The target is the Activator of Hsp90 ATPase homolog 1-like protein from Chitinophaga.

Target sequence: MSTPGKTTGHTASQGWEIGVRRTFALSPAAAWETLFSQPILGIWLDNEANIAFQKGDTYTTASGITVTVTSVTEVKVIRMKWQQKGQADTSTLQIRVIPAKDKTTISFHHEWLANGAERESMKTYWTHVLDAIGHTLKG

Starting minibinder sequence: QLKLDKNGNLTEESLFILYKIAYKIVKEAKDSGLLKGYSQRSLNKAVNDAFDDIVDSYSDFSQSFDFVQKNKDKHDKMLKDL

Folding the sequences together gives this model.
Amino acid sequence: MSTPGKTTGHTASQGWEIGVRRTFALSPAAAWETLFSQPILGIWLDNEANIAFQKGDTYTTASGITVTVTSVTEVKVIRMKWQQKGQADTSTLQIRVIPAKDKTTISFHHEWLANGAERESMKTYWTHVLDAIGHTLKG
Amino acid sequence: QLKLDKNGNLTEESLFILYKIAYKIVKEAKDSGLLKGYSQRSLNKAVNDAFDDIVDSYSDFSQSFDFVQKNKDKHDKMLKDL
């Protein structure tokens, strides 16, 4: 039986949130490089992205998504505000690379999404990025 | 009063102290009128953001996420009065 007063993926302390993760045969440094270089960077952010991913950096994609880096520890974790065009509210994206023996887990966690529909949309979005990473390693 | 464990990570007790500080900061801002127009979502997010910023100044900021995830029920109860 579900806990009274709770909806799956929605809490007062994290809002509408989703996490997806997958383990790859990459070092943590290689996983980080893959995430923040083309072609994977172009899949989750923009083919024309010109951002160094330093704290305070901001970038707006051609589709109107604005990201602002709020914290970064290279080859470990980055956190950024994620804002759709025309929306006053932001969500919070966290990307982690987590050592797992001789492999690395890449984890996307997205908090403070607007609603359950956006939660499901972003689950599909980040899963697609993980799929794309897997495909680049096969080729 | 803040303590680190043997691995250089903030203890759970220390993280909760920092969470209470983040809560107090947002509560005081709300009570003073600085957050006029904030929805409950925006107030709760402000607490989370303040907590993230505070933890980042002491330790690996991923600790804030792990702590909130582990302690959802406790924090949710606290936030309902905000």
């Amino acid at each position: 039986m579900s806990t009274p007063g709770k909806t799956t993926g929605h809490t007062a302390s994290q809002g509408w949130e989703i996490g997806v993760r997958r383990t790859f045969a990459l070092s943590p440094a290689a996983a980080w490089e893959t995430l923040f270089s083309q072609p994977i960077l172009g899949i989750w952010l923009d083919n024309e992205a010109n951002i160094a991913f330093q704290k305070g950096d901001t970038y707006t994609t051609a589709s109107g998504i604005t990201v602002t880096v709020t914290s970064v520890t290279e080859v470990k974790v980055i956190r950024m505000k994620w804002q759709q065009k025309g929306q006053a509210d932001t969500s919070t994206l966290q990307i982690r690379v987590i050592p797992a023996k001789d492999k690395t887990t890449i984890s996307f966690h997205h908090e403070w999404l607007a609603n359950g529909a956006e939660r499901e949309s972003m689950k599909t979005y980040w899963t697609h990025v993980l799929d794309a990473i897997g495909h680049t390693l096969k080729g | 009063q803040l303590k680190l464990d043997k691995n250089g990570n903030l203890t759970e007790e220390s993280l909760f102290i920092l969470y209470k500080i983040a809560y107090k900061i947002v509560k005081e801002a709300k009570d003073s009128g600085l957050l006029k127009g904030y929805s409950q979502r925006s107030l709760n997010k402000a607490v989370n953001d303040a907590f993230d910023d505070i933890v980042d100044s002491y330790s690996d900021f991923s600790q804030s996420f792990d702590f909130v995830q582990k302690n959802k029920d406790k924090h949710d109860k606290m936030l309902k009065d905000l």

All structures and effects described here come from computational prediction, and no binding was measured.

The first candidate carries D76->Q in helix 3 of the binder, where the aspartate rests against target loop residue A12 and hydrogen-bonds to S13 and to the backbone of both. Predicted binding after D76->Q is weaker than for the starting design, which serves as the reference. The candidate has no reliable bound pose. Glutamine can still form hydrogen bonds, so the loss of negative charge may be responsible.

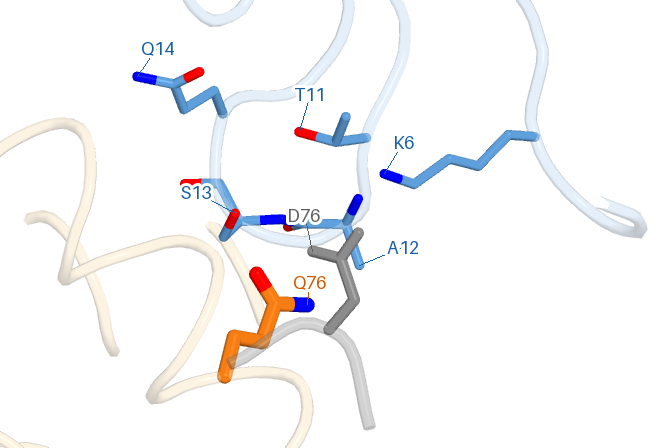
D76->Q, laid onto the reference pose near target T11, A12 and S13, with the old side chain in gray, the new one in orange and target residues in blue. In every panel, a dashed line is a polar contact in that particular model; the description keeps to bonds found in a majority of the models.

The next candidate combines Y19->H/F61->L/Q69->M. Binder Y19, in helix 1, grazes target S13. In helix 3, F61 lies across target S71, V72, V77, I78 and R79, with a backbone hydrogen bond to R79, and Q69 hydrogen-bonds to target Q14. This triple change is predicted to weaken binding. The model cannot place the binder with confidence, and the three effects cannot be separated.

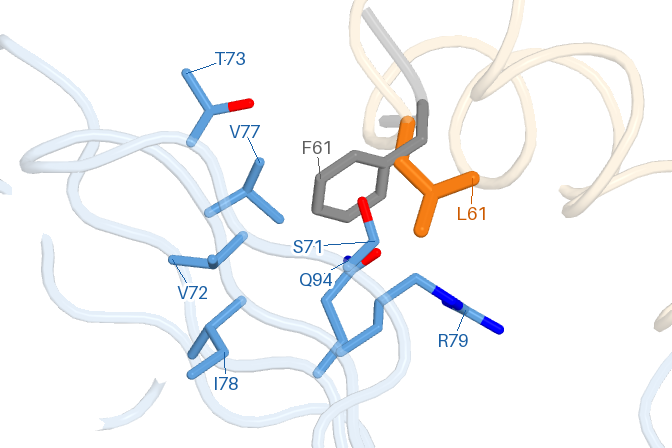
F61->L beside target S71, V72, V77, I78 and R79.

D73->E lengthens an acidic helix 3 side chain that has no consistent contact with the target. With D73->E, the binder is predicted to bind about as tightly. The glutamate only brushes target K6, probably too lightly to matter, and the reference keeps D73.

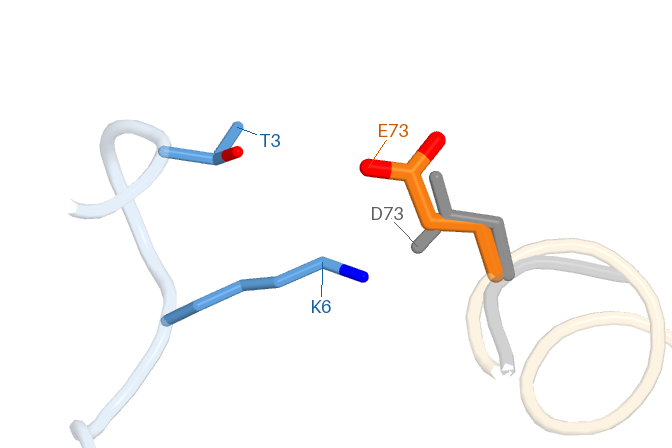
D73->E near target T3 and K6.

Q69->D replaces the binder amide that hydrogen-bonds to target Q14 with a shorter, charged group. Modelled binding after this change is weaker, and no dependable pose emerges. The new charge may be poorly accommodated a helical turn from the binder's own D66 and D73, and aspartate also favors a helix less than glutamine does.

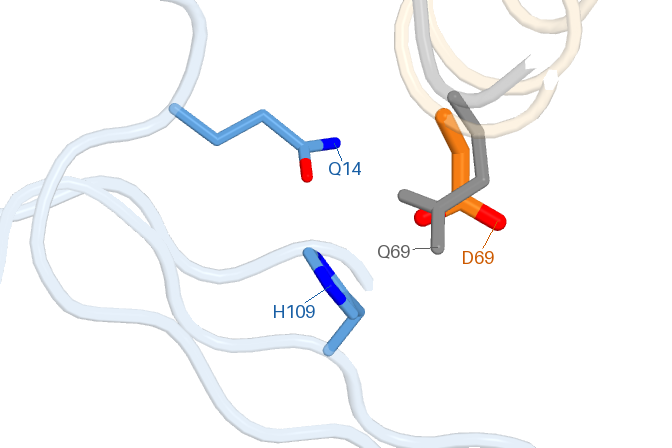
Q69->D near target Q14 and H109.

L79->Y puts an aromatic ring near the end of helix 3, where the leucine covers target A12 and S13. The change is predicted to leave binding about as it is. Tyrosine covers the same residues, while binder V68 loses its contact with S13. This site seems to accept a larger side chain without rewarding it, and leucine is retained.

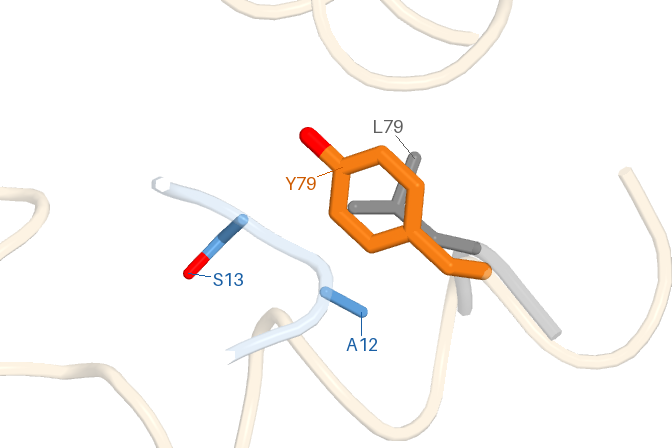
L79->Y beside target A12 and S13.

K45->V alters a helix 2 lysine that hydrogen-bonds to target T90 and lies along target W112. With K45->V, the binder is expected to bind less tightly. Its placement becomes uncertain, plausibly because a short, branched side chain can neither donate the hydrogen bond nor extend along the tryptophan ring.

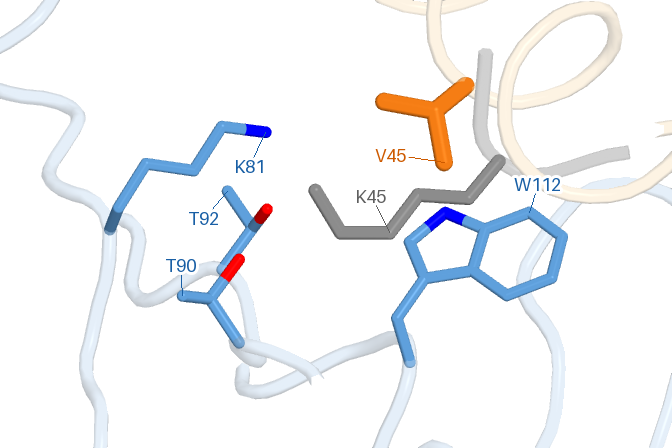
K45->V near target K81, T90 and W112.

Y19->Q/D66->N/Q69->K changes the binder's light contact with target S13, its salt bridge to target R96 and its hydrogen bond to target Q14, respectively. Predicted binding after these changes is weaker, with no well-defined complex. Removing an acid and adding a base could be unfavorable near R96, but no single change can be blamed.

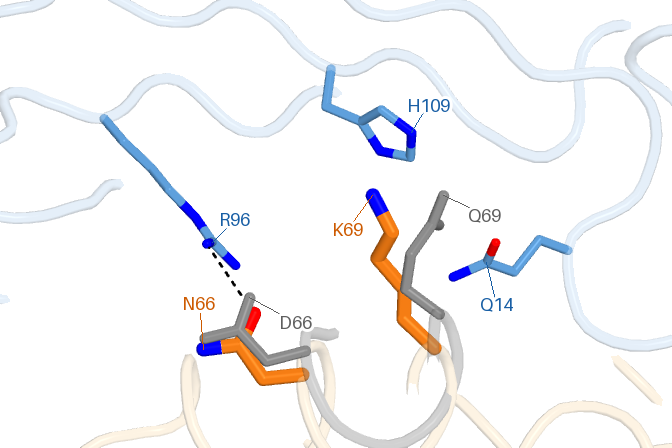
D66->N and Q69->K near target Q14, R96 and H109.

D56->Q neutralizes a helix 2 aspartate that forms a salt bridge with target K55 and a hydrogen bond with target S71. In the model, this change leaves binding essentially unaltered. Glutamine hydrogen-bonds to K55, which suggests that a neutral polar partner is enough for this lysine. The reference keeps D56.

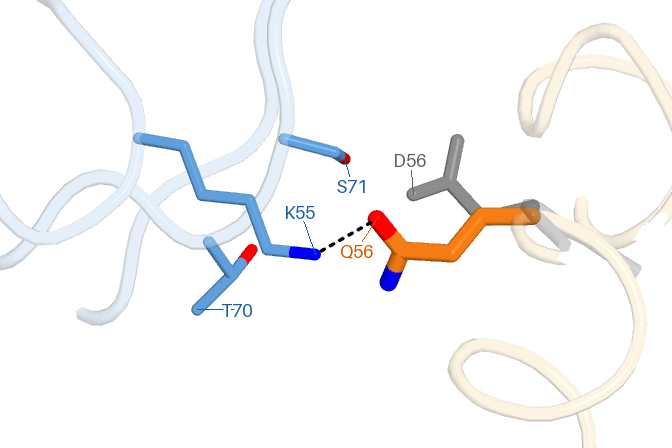
D56->Q near target K55, T70 and S71.

F65->H exchanges one ring for another in helix 3, where the phenylalanine sits against target strand residues H109 and E111. With F65->H, the binder is predicted to hold the target about as tightly. Histidine contacts target Q94 and H109 and hydrogen-bonds to E111, perhaps making up for its smaller nonpolar surface. The change is not adopted.

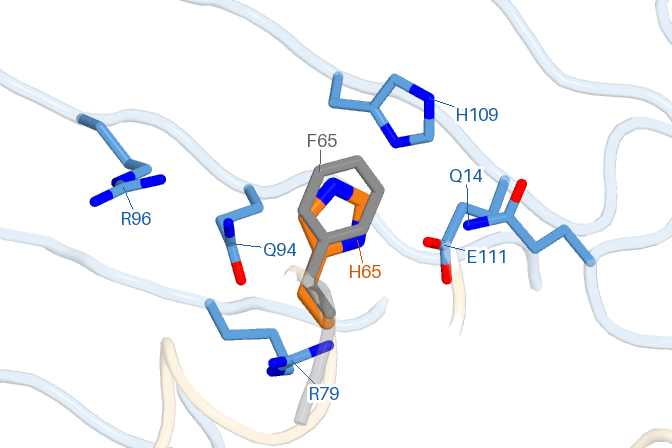
F65->H among target Q94, H109 and E111.

K45->E/F61->S/F65->D reverses the charge of the binder lysine at target T90 and W112 and removes both helix 3 rings, one by target V77 and R79, the other by H109 and E111. Computed binding after the three changes is much weaker, and the binder finds no convincing pose. E45 could be repelled by target D89, and D65 by target E111, although neither is tested alone.

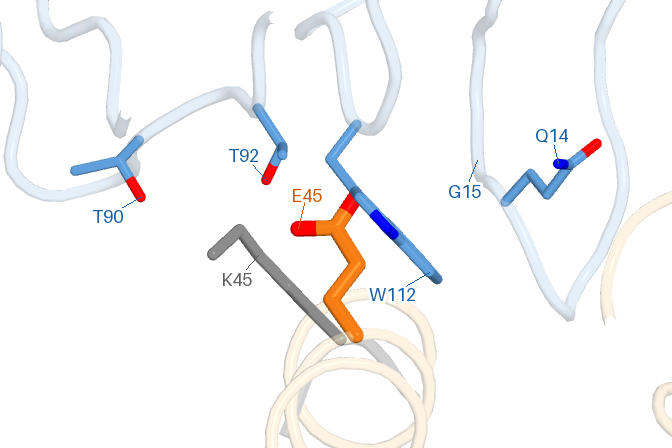
K45->E, laid onto the reference pose near target T90, T92 and W112.

D76->Y substitutes a bulky ring for the binder aspartate that hydrogen-bonds to target A12 and S13. The substitution is predicted to weaken binding, and the bound arrangement is unresolved. Tyrosine and glutamine differ in shape but are both neutral, which supports the inference that this position favors an acid.

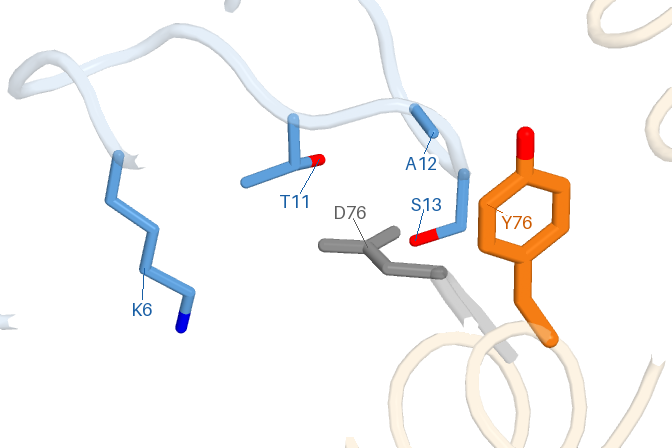
D76->Y, laid onto the reference pose near target K6, T11, A12 and S13.

K72->V removes a helix 3 lysine that forms a salt bridge with target E17. With K72->V, the binder is predicted to bind more tightly, and this candidate becomes the reference. Valine nestles against target loop residue T11. A compact nonpolar contact may be worth more here than an ion pair that must compete with water and restrain a flexible lysine.

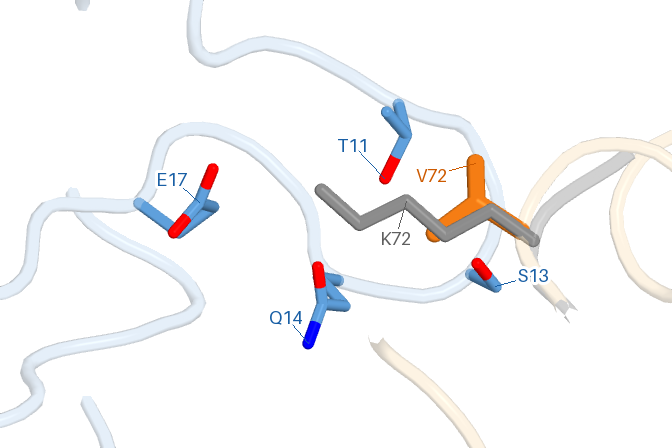
K72->V near target T11, S13, Q14 and E17.

K45->R/F61->Y/L79->V is made on this V72 background. In the reference, binder K45 leans on target W112, F61 spans the target surface from S71 to R79, and L79 covers target A12 and S13. Predicted binding after these changes is much weaker. No trustworthy pose is obtained, so contacts cannot show which change is at fault, though each preserves the broad chemical class of its residue.

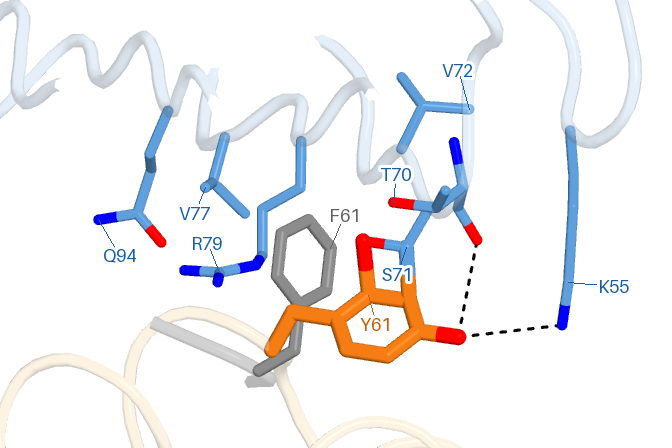
F61->Y near target S71, V72, V77 and R79.

F61->A cuts back to a methyl group the binder ring that contacts target S71, V72, V77, I78 and R79. This change is predicted to strengthen binding greatly, and the new reference carries both A61 and V72. Alanine makes only light contact with target S71, R79 and Q94. Binder D56 now also rests against S71, while the hydrogen bonds from binder S64 to R79 and from Q69 to target Q14 disappear.

The contacts alone do not explain the gain. One possibility is that the ring crowds the target's strands and alanine lets the binder seat better. The earlier leucine, serine and tyrosine variants all included other changes, so they do not test this idea.

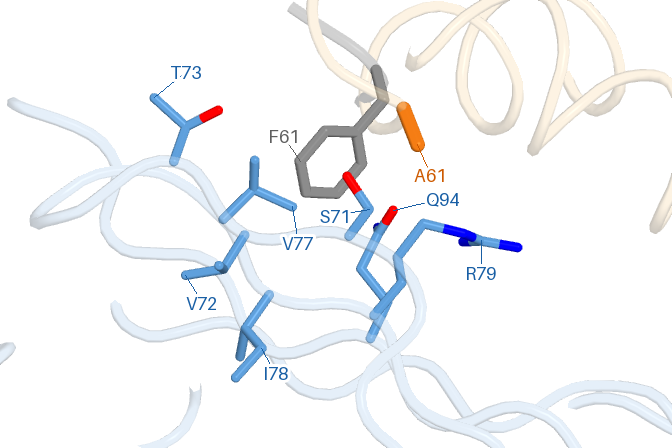
F61->A near target S71, V77, R79 and Q94.

L79->D places a carboxylate where the binder leucine covers target A12 and S13. With L79->D, the binder is expected to bind far less tightly. Aspartate scarcely reaches either residue, and new contacts elsewhere, a salt bridge from binder D53 to target K55 and binder D76 against target T11, do not compensate. Since tyrosine is tolerated, the position probably needs nonpolar surface large enough to cover the loop.

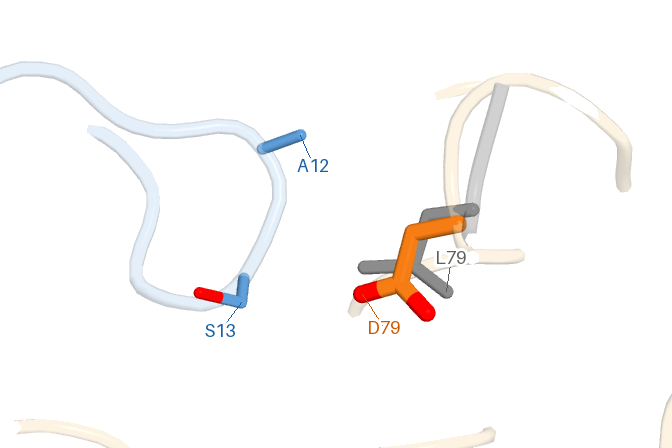
L79->D beside target A12 and S13.

R41->Y/H75->L/D76->E alters both contacting helices. Binder R41, in helix 2, pairs with target D89, lies against W112 and hydrogen-bonds to the backbone of T90 and W112. In helix 3, H75 skims target S13, and D76 hydrogen-bonds to target A12 and S13. Modelled binding after these changes is stronger, and all three pass into the reference.

Y41 fits against target G15, W16 and W112 and hydrogen-bonds to the backbone of W16 and L113. L75 settles on S13, and E76 keeps the negative charge and the A12 contact without the former hydrogen bonds. Target K81 gains a salt bridge with binder D49 but also comes close to the like-charged binder K45. Added aromatic and aliphatic packing is a plausible cause, but the credit belongs to the set.

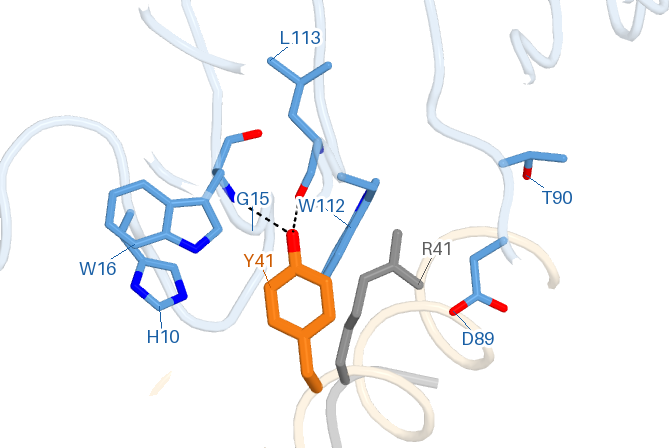
R41->Y among target G15, W16, D89, W112 and L113.

D60->F/A61->F/D66->S affects the binder loop aspartate paired with target K76, the alanine now resting on target R79, and the aspartate paired with target R96. Together, these changes are predicted to weaken binding greatly. Neither F60 nor S66 keeps a stable contact. F61 meets target S71, V72, T73 and V77, while binder D56 loses S71 and binder S62 loses V77. This is consistent with crowding by the ring, though the lost salt bridges could matter as much.

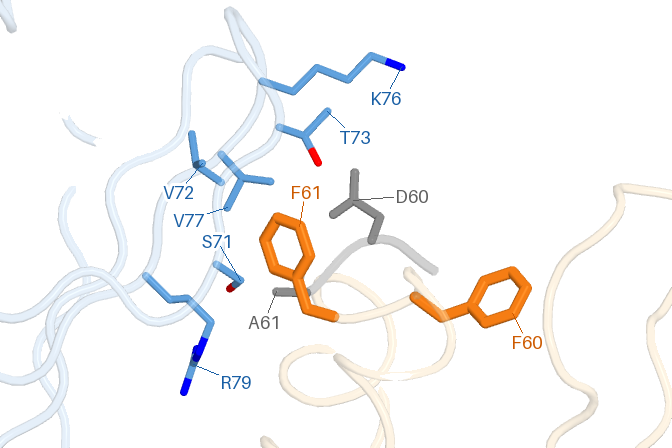
D60->F and A61->F near target S71, V72, T73, K76 and V77.

Y41->E/D60->A/L79->F replaces the binder tyrosine at target G15, W16 and W112, the aspartate at target K76, and the leucine over target A12 and S13. With these changes, the binder is predicted to bind much less tightly. E41 retains only the W112 contact, binder N44 no longer lies against W112, and A60 does not engage the target. F79 still covers A12 and S13, so the losses at positions 41 and 60 are the likelier causes.

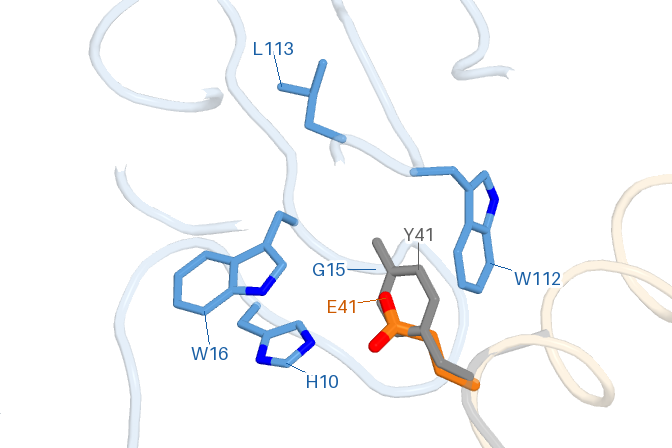
Y41->E near target G15, W16, W112 and L113.

The best design overall is the reference carrying R41->Y/F61->A/K72->V/H75->L/D76->E. It has a confidently modelled interface and is predicted to bind much more strongly than the starting design.

Final sequence: QLKLDKNGNLTEESLFILYKIAYKIVKEAKDSGLLKGYSQYSLNKAVNDAFDDIVDSYSDASQSFDFVQKNVDKLEKMLKDL

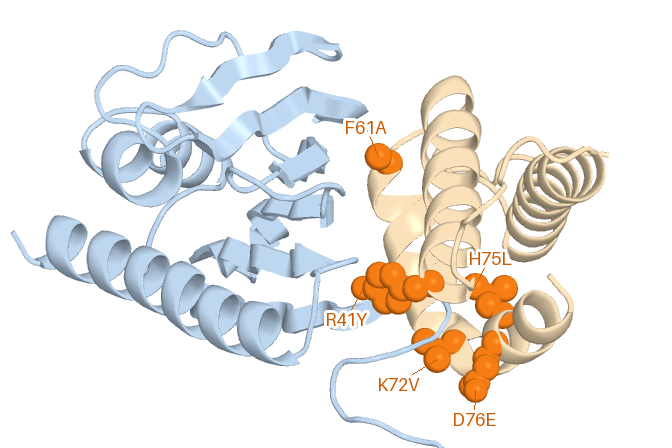
The whole final complex, with the target in pale blue, the binder in pale orange and the side chains that differ from the start as orange spheres.

The predictions favor a binder that covers the target's tryptophans with helix 2 and its T11 to S13 loop with helix 3. Binder Y41 offers a ring and backbone-directed hydrogen bonding around target W16 and W112, supported at W112 by binder N44, N48 and the long side chain of K45. On the loop, the favored residues are a compact nonpolar one at binder position 72 and leucine or a ring at 79, with leucine at 75 and an acid at 76. Support for Y41 and L75 comes only from combined changes.

Over the target's strands, the predictions strongly prefer alanine to phenylalanine at binder position 61 and accept phenylalanine or histidine at 65. Binder D49, D52, D56, D60, D66 and D73 pair with target K81, R79, K55, K76, R96 and K6, respectively, although glutamine serves about as well at 56. The changes to avoid are valine at 45, aspartate at 69 or 79, glutamine or tyrosine at 76, and probably any return of bulk at 61 or loss of the acids at 60 and 66.